# Substitutions in a nanobody directed at a Sphingobacterium fibronectin type III domain-containing protein

Target, a fibronectin type III domain-containing protein from Sphingobacterium (possibly a single domain of it): MRLSDTNQSGQARLNFVKQPRVRVYEYCYRRVGTPEEPWSDRITTTSSRNNIIAPLEPGHYYEVRVRAVNSKGAGDWSNTARLLVR

Starting nanobody (VHH): EVQLVESGGGLVRAGGSLRLSCAASLRTSSLDKFLVGWFRQDPGKEREFVAAIFFSSGSSSYPDSVKGRFTISKDNARNAVYLQMNNLKPEDTAVYYCAVKNGYGLNARGFEYWGQGTQVTVSS

Predicted starting complex, target first:
Amino acid sequence: MRLSDTNQSGQARLNFVKQPRVRVYEYCYRRVGTPEEPWSDRITTTSSRNNIIAPLEPGHYYEVRVRAVNSKGAGDWSNTARLLVR
Amino acid sequence: EVQLVESGGGLVRAGGSLRLSCAASLRTSSLDKFLVGWFRQDPGKEREFVAAIFFSSGSSSYPDSVKGRFTISKDNARNAVYLQMNNLKPEDTAVYYCAVKNGYGLNARGFEYWGQGTQVTVSS
Repeated sequence: MRLSDTNQSGQARLNFVKQPRVRVYEYCYRRVGTPEEPWSDRITTTSSRNNIIAPLEPGHYYEVRVRAVNSKGAGDWSNTARLLVR
Repeated sequence: EVQLVESGGGLVRAGGSLRLSCAASLRTSSLDKFLVGWFRQDPGKEREFVAAIFFSSGSSSYPDSVKGRFTISKDNARNAVYLQMNNLKPEDTAVYYCAVKNGYGLNARGFEYWGQGTQVTVSS
């Protein structure tokens, strides 16, 4: 899983590797801070590429986590990926 | 406390344009710490995200339904945010609200202070 810049300020791009036979994923993001910030509401996607997260505050770190969703329910959250937003 | 007042709504034919304004009261010192959003609502429906801007940076976002037609902007001196709506369609008919939060995320439930709304009606 990778969180990277775009060509636009205040954005992040989420890419991840699909699991076999899984079509639906959820992700959420948060600003990295002390005290710990709450996670955003879950965002549903069927794409493992070019999931754009915007608007974000330039000059802050953000982190994202992803999980698979199937007929048996939601899986475990991934480890987080972190990006300093420009 | 933040008090918000929307203006600029009205009746327009399909294909027309309107510019909405959201002004914070003089008692609000600055919108710099806020994410400012525009939402719209038809009776009996949930509020729908339309546009958002971080007031300090100008970073903005739109849903696909309005991208390319609507533009959110800010005026630091007037402590105000605007929504330019071009190529309006009948399905854009709604009450438009501005709202603010100290934070991130685009769910309407997370926004703390709301204006009273302004009606936009687009006739076919």

The site comprised target strand residues Y29, R30, R31, I43 and Y62, together with loop residues S9, G10, E37, S40 to R42 and A54 to P58. In the starting binder's CDR2, F54 lay against target P55, L56 and E57, S57 against target P58, and S61 against target A54 and P55. In CDR3, Y104 rested on target Y29 to R31, L106 met target P55, and N107 hydrogen-bonded to target D41.

All structures and outcomes described here were computed by a predictive model, and none was measured in a laboratory. Each variant was made from, and compared with, the best design up to that point, called the working design. Numbering is sequential along each chain and follows no antibody scheme.

## 1. Y104K

Y104K was predicted to bind far more weakly and was discarded. The binder's tyrosine had lain along target Y29, R30 and R31 and hydrogen-bonded to the backbone of target R31 and P38. With lysine, the model could not place the nanobody reliably. A positive charge beside the target's arginines may have been unfavorable.

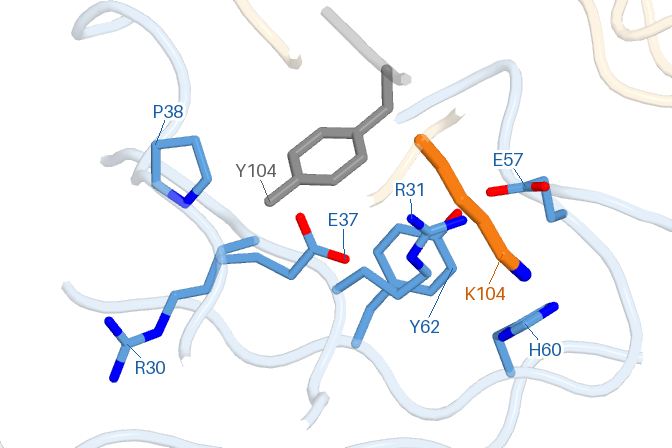
Y104K overlaid on the earlier pose, with the old side chain in gray, the new one in orange, and target residues including R30, R31, E37 and P38 in blue. Here and below, any dashes link polar atoms that lie close in one sampled model; the discussion ignores those that don't recur across predictions.

## 2. S61Y

With S61Y, the modelled interaction became much weaker, so serine stayed. It had fitted against target A54 and P55 and hydrogen-bonded to the backbone of that alanine. The variant had no dependable binding geometry, perhaps because an aromatic ring needed more room than was available so near the target's main chain.

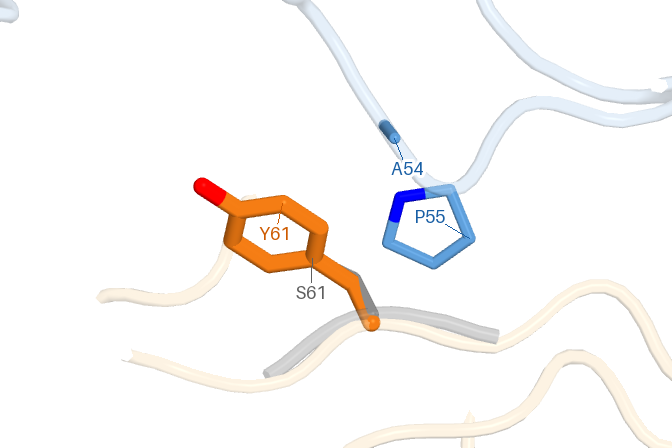
Binder substitution S61Y beside target A54 and P55.

## 3. S59T/L106V

S59T/L106V was expected to hurt binding and was not kept. Binder S59 had only grazed the target loops, whereas T59 settled against target G10 and P55. Meanwhile, the shorter V106 gave up most of leucine's contact with target P55. That loss may have outweighed the gain, although the substitutions were not tested separately.

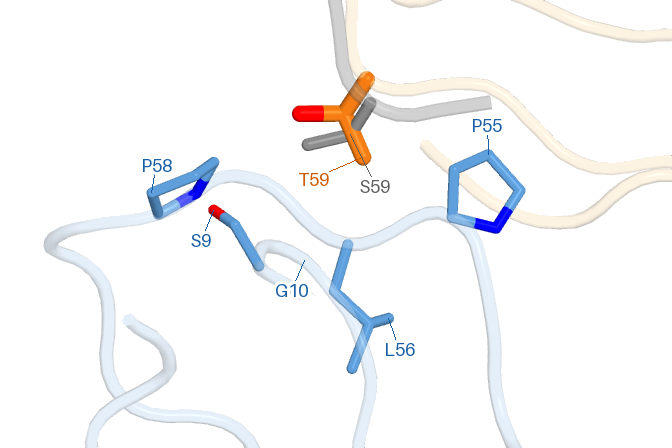
S59T among target S9, G10, P55, L56 and P58.

## 4. S60T

By the model, S60T made the nanobody less likely to bind, and it was dropped. Both serine and threonine made only marginal contact with target A54 and P55, so the contacts did not explain the result.

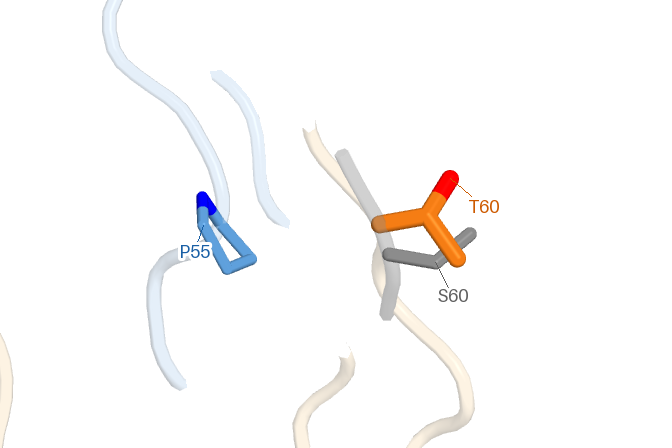
S60T shown with target P55.

## 5. Y104S

Y104S was predicted to bind more tightly and became the working design. Serine retained the contact with target Y29 and the hydrogen bond to the backbone of target R31. Tyrosine's other contacts disappeared, as did the hydrogen bond from binder N107 to target D41. Since the prediction improved despite these losses, a small neutral side chain may have let CDR3 sit more comfortably against the strand.

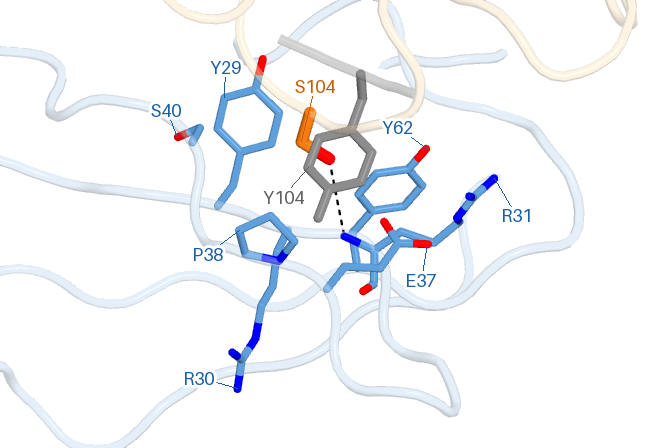
Y104S with nearby target residues, including Y29, R30, R31 and P38.

## 6. F54K/L106I

F54K/L106I greatly weakened the modelled interaction, and neither substitution was retained. Binder F54 had covered target P55, L56 and E57, and binder L106 had leaned on the same proline. No reliable complex emerged for the variant. Burying a charge against proline would plausibly be costly, but this pair could not distinguish that effect from the altered branching at binder position 106.

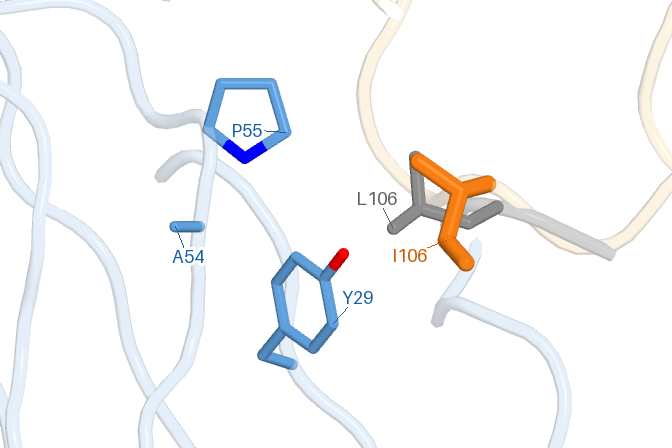
L106I superimposed on the earlier pose, near target Y29, A54 and P55.

## 7. G110N

The G110N variant was much less likely to bind, by the model, and was set aside. Like glycine, asparagine only brushed target D41, but contacts shifted elsewhere. Binder N107 regained its hydrogen bond to target D41, while binder A52 lost its contact with target P55. Target Y29 lost both its packing with binder S104 and its hydrogen bond to the backbone of binder G105. Glycine may have permitted a loop shape that supported those interactions.

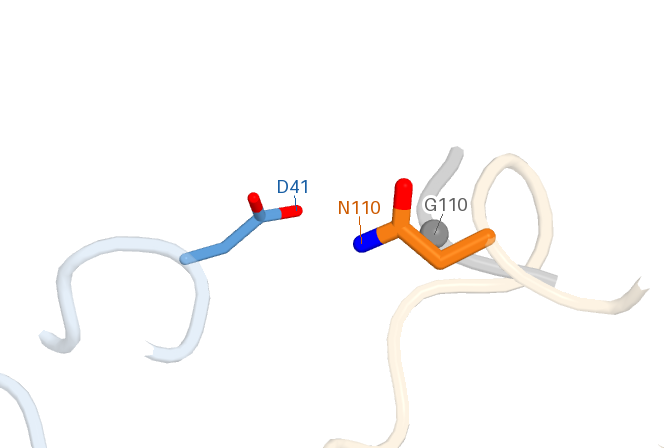
G110N next to target D41.

## 8. L35G/S59R

Predicted binding fell sharply with L35G/S59R, leaving the working design unchanged. Binder L35, in CDR1, had scarcely reached target P55, and binder S59 had hydrogen-bonded to the backbone of target L56. The variant's placement was uncertain. Removing leucine could have undermined the neighboring loops, or arginine could have crowded the space that serine occupied.

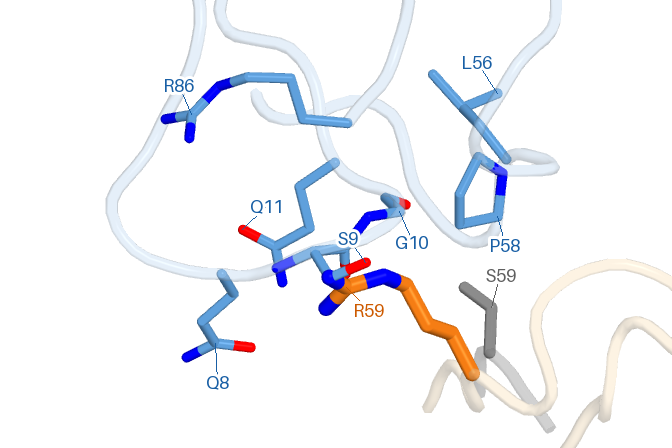
S59R laid onto the earlier pose, with target residues including S9, G10, L56, P58 and R86.

## 9. N102D/G105H

N102D/G105H was expected to hurt binding severely and was rejected. Binder N102 had been at the edge of contact with target R31, and the backbone of binder G105 had hydrogen-bonded to target Y29. The model found no convincing arrangement for the variant. Aspartate might have complemented the arginine, while histidine might have blocked the close backbone approach, but their separate effects remained unknown.

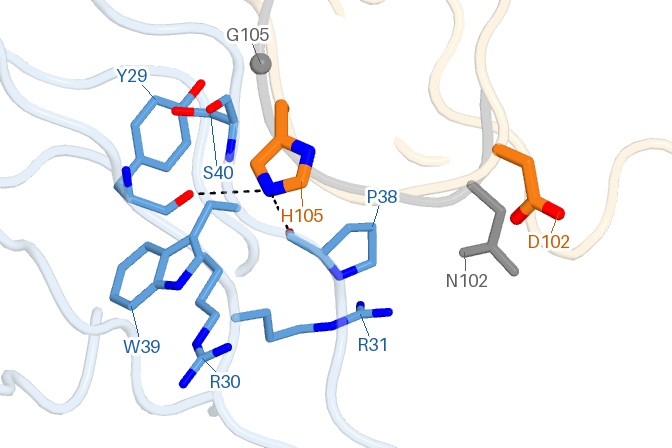
G105H and N102D with target Y29 to R31 and P38 to S40.

## 10. F54V

F54V was predicted to bind much more weakly, so phenylalanine remained. Its ring had spanned target P55, L56 and E57, and with valine the nanobody had no well-defined position. Hydrophobicity alone appeared insufficient here, suggesting that the ring's reach or flat surface mattered.

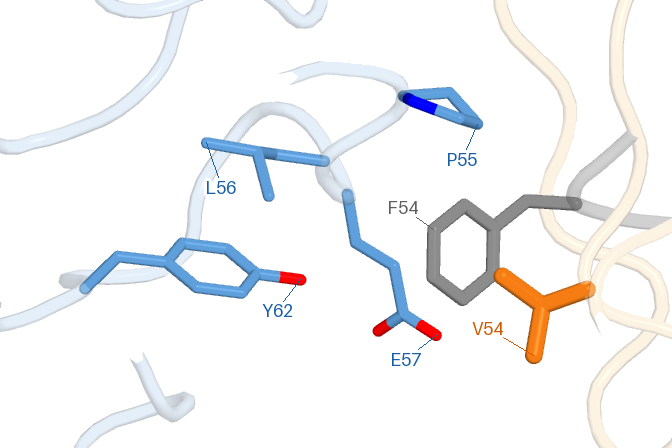
F54V facing target P55, L56, E57 and Y62.

## 11. N102Y/N107Q

The modelled interaction grew stronger with N102Y/N107Q, and both substitutions joined Y104S in the working design. Where binder N102 had hardly met target R31, Y102 hydrogen-bonded to target R31 and E37 and rested against the glutamate. Binder Q107 preserved the packing with target D41 and added a hydrogen bond to the backbone of target R42. The longer side chains apparently reached polar partners that the asparagines had not, though neither could be credited alone.

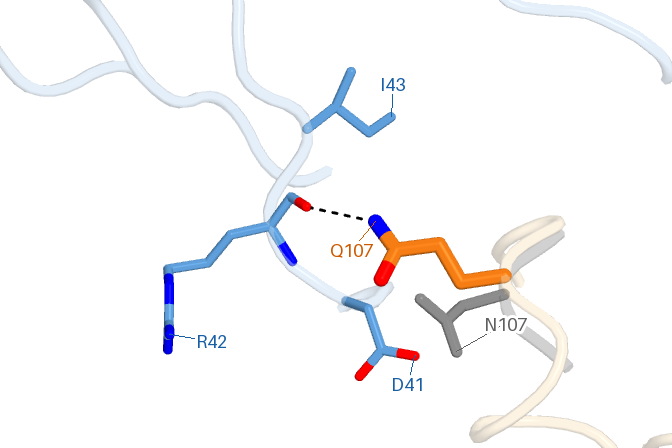
N107Q alongside target D41, R42 and I43.

## 12. F54K

On its own, F54K made binding far less likely in the model and was not adopted. The ring's contacts with target P55, L56 and E57 gave way to an uncertain complex. This suggested that lysine could have sufficed for the decline in variant 6, without showing whether L106I was harmless. Together with F54V, it pointed to a preference for a broad aromatic surface.

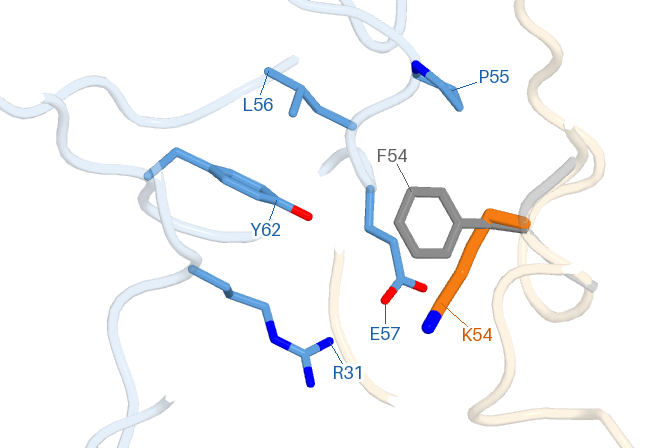
F54K overlaid on the earlier pose, with target R31, P55, L56, E57 and Y62.

## 13. A52L/Q107L

A52L/Q107L gave a far weaker modelled interaction and was discarded. Binder A52 had sat against target P55, and binder Q107 had engaged target D41 and the backbone of target R42. The variant could not be positioned with confidence. Leucine may have been too bulky in place of alanine, and it lacked glutamine's hydrogen-bonding amide, so either change could have contributed.

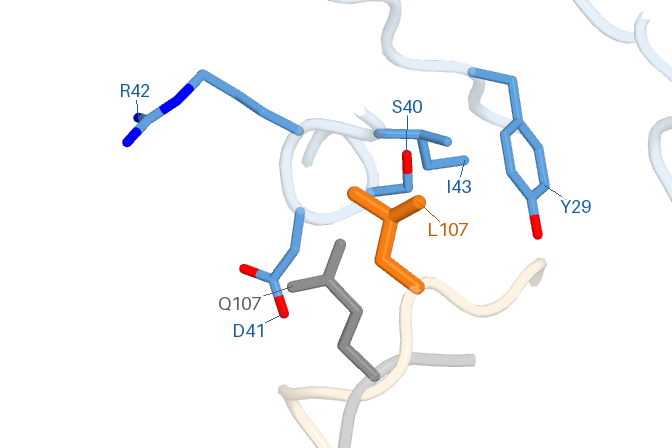
Q107L superimposed on the earlier pose, near target Y29 and S40 to I43.

## 14. L35Y

A large loss of binding was predicted for L35Y, and leucine was kept. It had made only glancing contact with target P55, yet tyrosine left the model without a trustworthy complex. Direct contact offered little explanation; the larger ring may have disturbed packing beneath the binding loops.

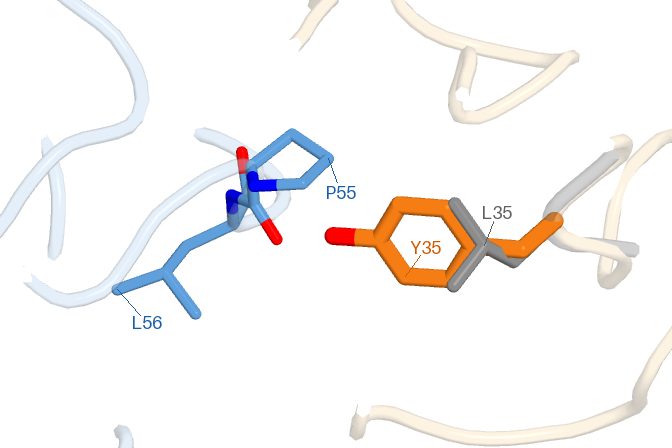
L35Y laid onto the earlier pose beside target P55 and L56.

## 15. Y102V/R109T

Y102V/R109T left predicted binding essentially unchanged and was not carried forward. Binder V102 made no consistent target contact, forfeiting tyrosine's hydrogen bonds to target R31 and E37. Binder R109 had lain against target D41 and formed a salt bridge with it, but had also been near the like-charged target R42. T109 instead hydrogen-bonded to that aspartate. Relief of repulsion may have offset the losses, or the lost contacts may have contributed little.

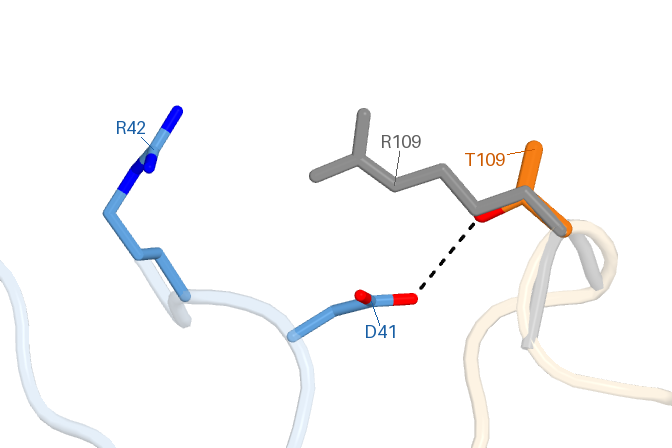
R109T with target D41 and R42.

## 16. Y102S/S104Y

Y102S/S104Y was expected to hurt binding greatly, and the working design stood. Binder S102 had no stable partner on the target. The restored Y104 spread over target Y29, R30, R31, E37 and Y62 and hydrogen-bonded to the backbone of target R31 and P38. Binder S57 regained contact with target P58, and binder S61 its hydrogen bond to the backbone of target A54.

However, the hydrogen bonds from binder G105 to target Y29 and from binder Q107 to target R42 were lost, along with the packing of binder R109 against target D41. As variant 5 had suggested, a bulky residue at binder position 104 may have gained contacts at the expense of the rest of CDR3, although Y102S could also have contributed.

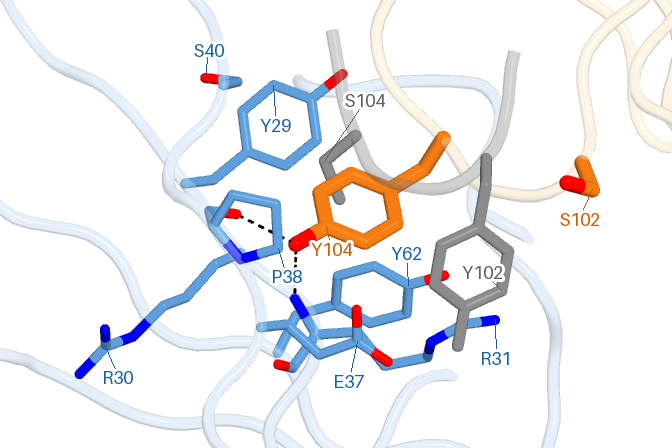
S104Y and Y102S with target residues including Y29, R31, E37, P38 and Y62.

## Final design and the target's preferences

The best design was variant 11, carrying N102Y/Y104S/N107Q relative to the start. It was predicted to bind far more tightly than the starting nanobody, and its interface was modelled with confidence.

Final sequence: EVQLVESGGGLVRAGGSLRLSCAASLRTSSLDKFLVGWFRQDPGKEREFVAAIFFSSGSSSYPDSVKGRFTISKDNARNAVYLQMNNLKPEDTAVYYCAVKYGSGLQARGFEYWGQGTQVTVSS

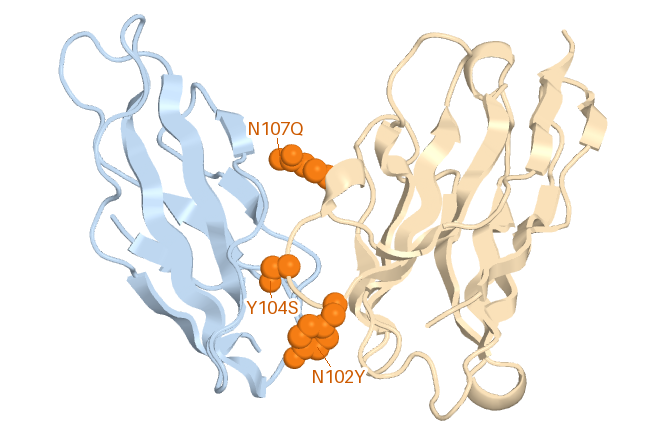
The whole final complex, with the target in pale blue, the binder in pale orange and the side chains that differ from the start as orange spheres.

The predictions favored a binder that surrounded target P55 with nonpolar side chains from A52, F54 and L106. The evidence was clearest for the aromatic ring of binder F54, which neither valine nor lysine could replace. Small polar residues suited the rest of this patch: binder S56 hydrogen-bonded to target E57, binder S59 to the backbone of target L56, and binder S61 fitted against target A54 and P55.

In CDR3, the predictions favored a close approach to target Y29 through binder S104 and G105, with serine preferred over tyrosine and especially lysine at position 104. On either side, longer polar residues were favored as a pair, with binder Y102 reaching target R31 and E37, and binder Q107 reaching target D41 and R42. Binder Y102 and the salt-bridging R109 appeared less essential, since they could be replaced together with little predicted effect.

The model's preferences argued against enlarging binder L35, S60, S61 or G110, even where the original residue hardly met the target, and against lysine at binder positions 54 and 104. Overall, they favored an aromatic cover for the target's proline loop, small residues where the chains ran close, and hydrogen-bonding side chains long enough to reach the charged residues nearby.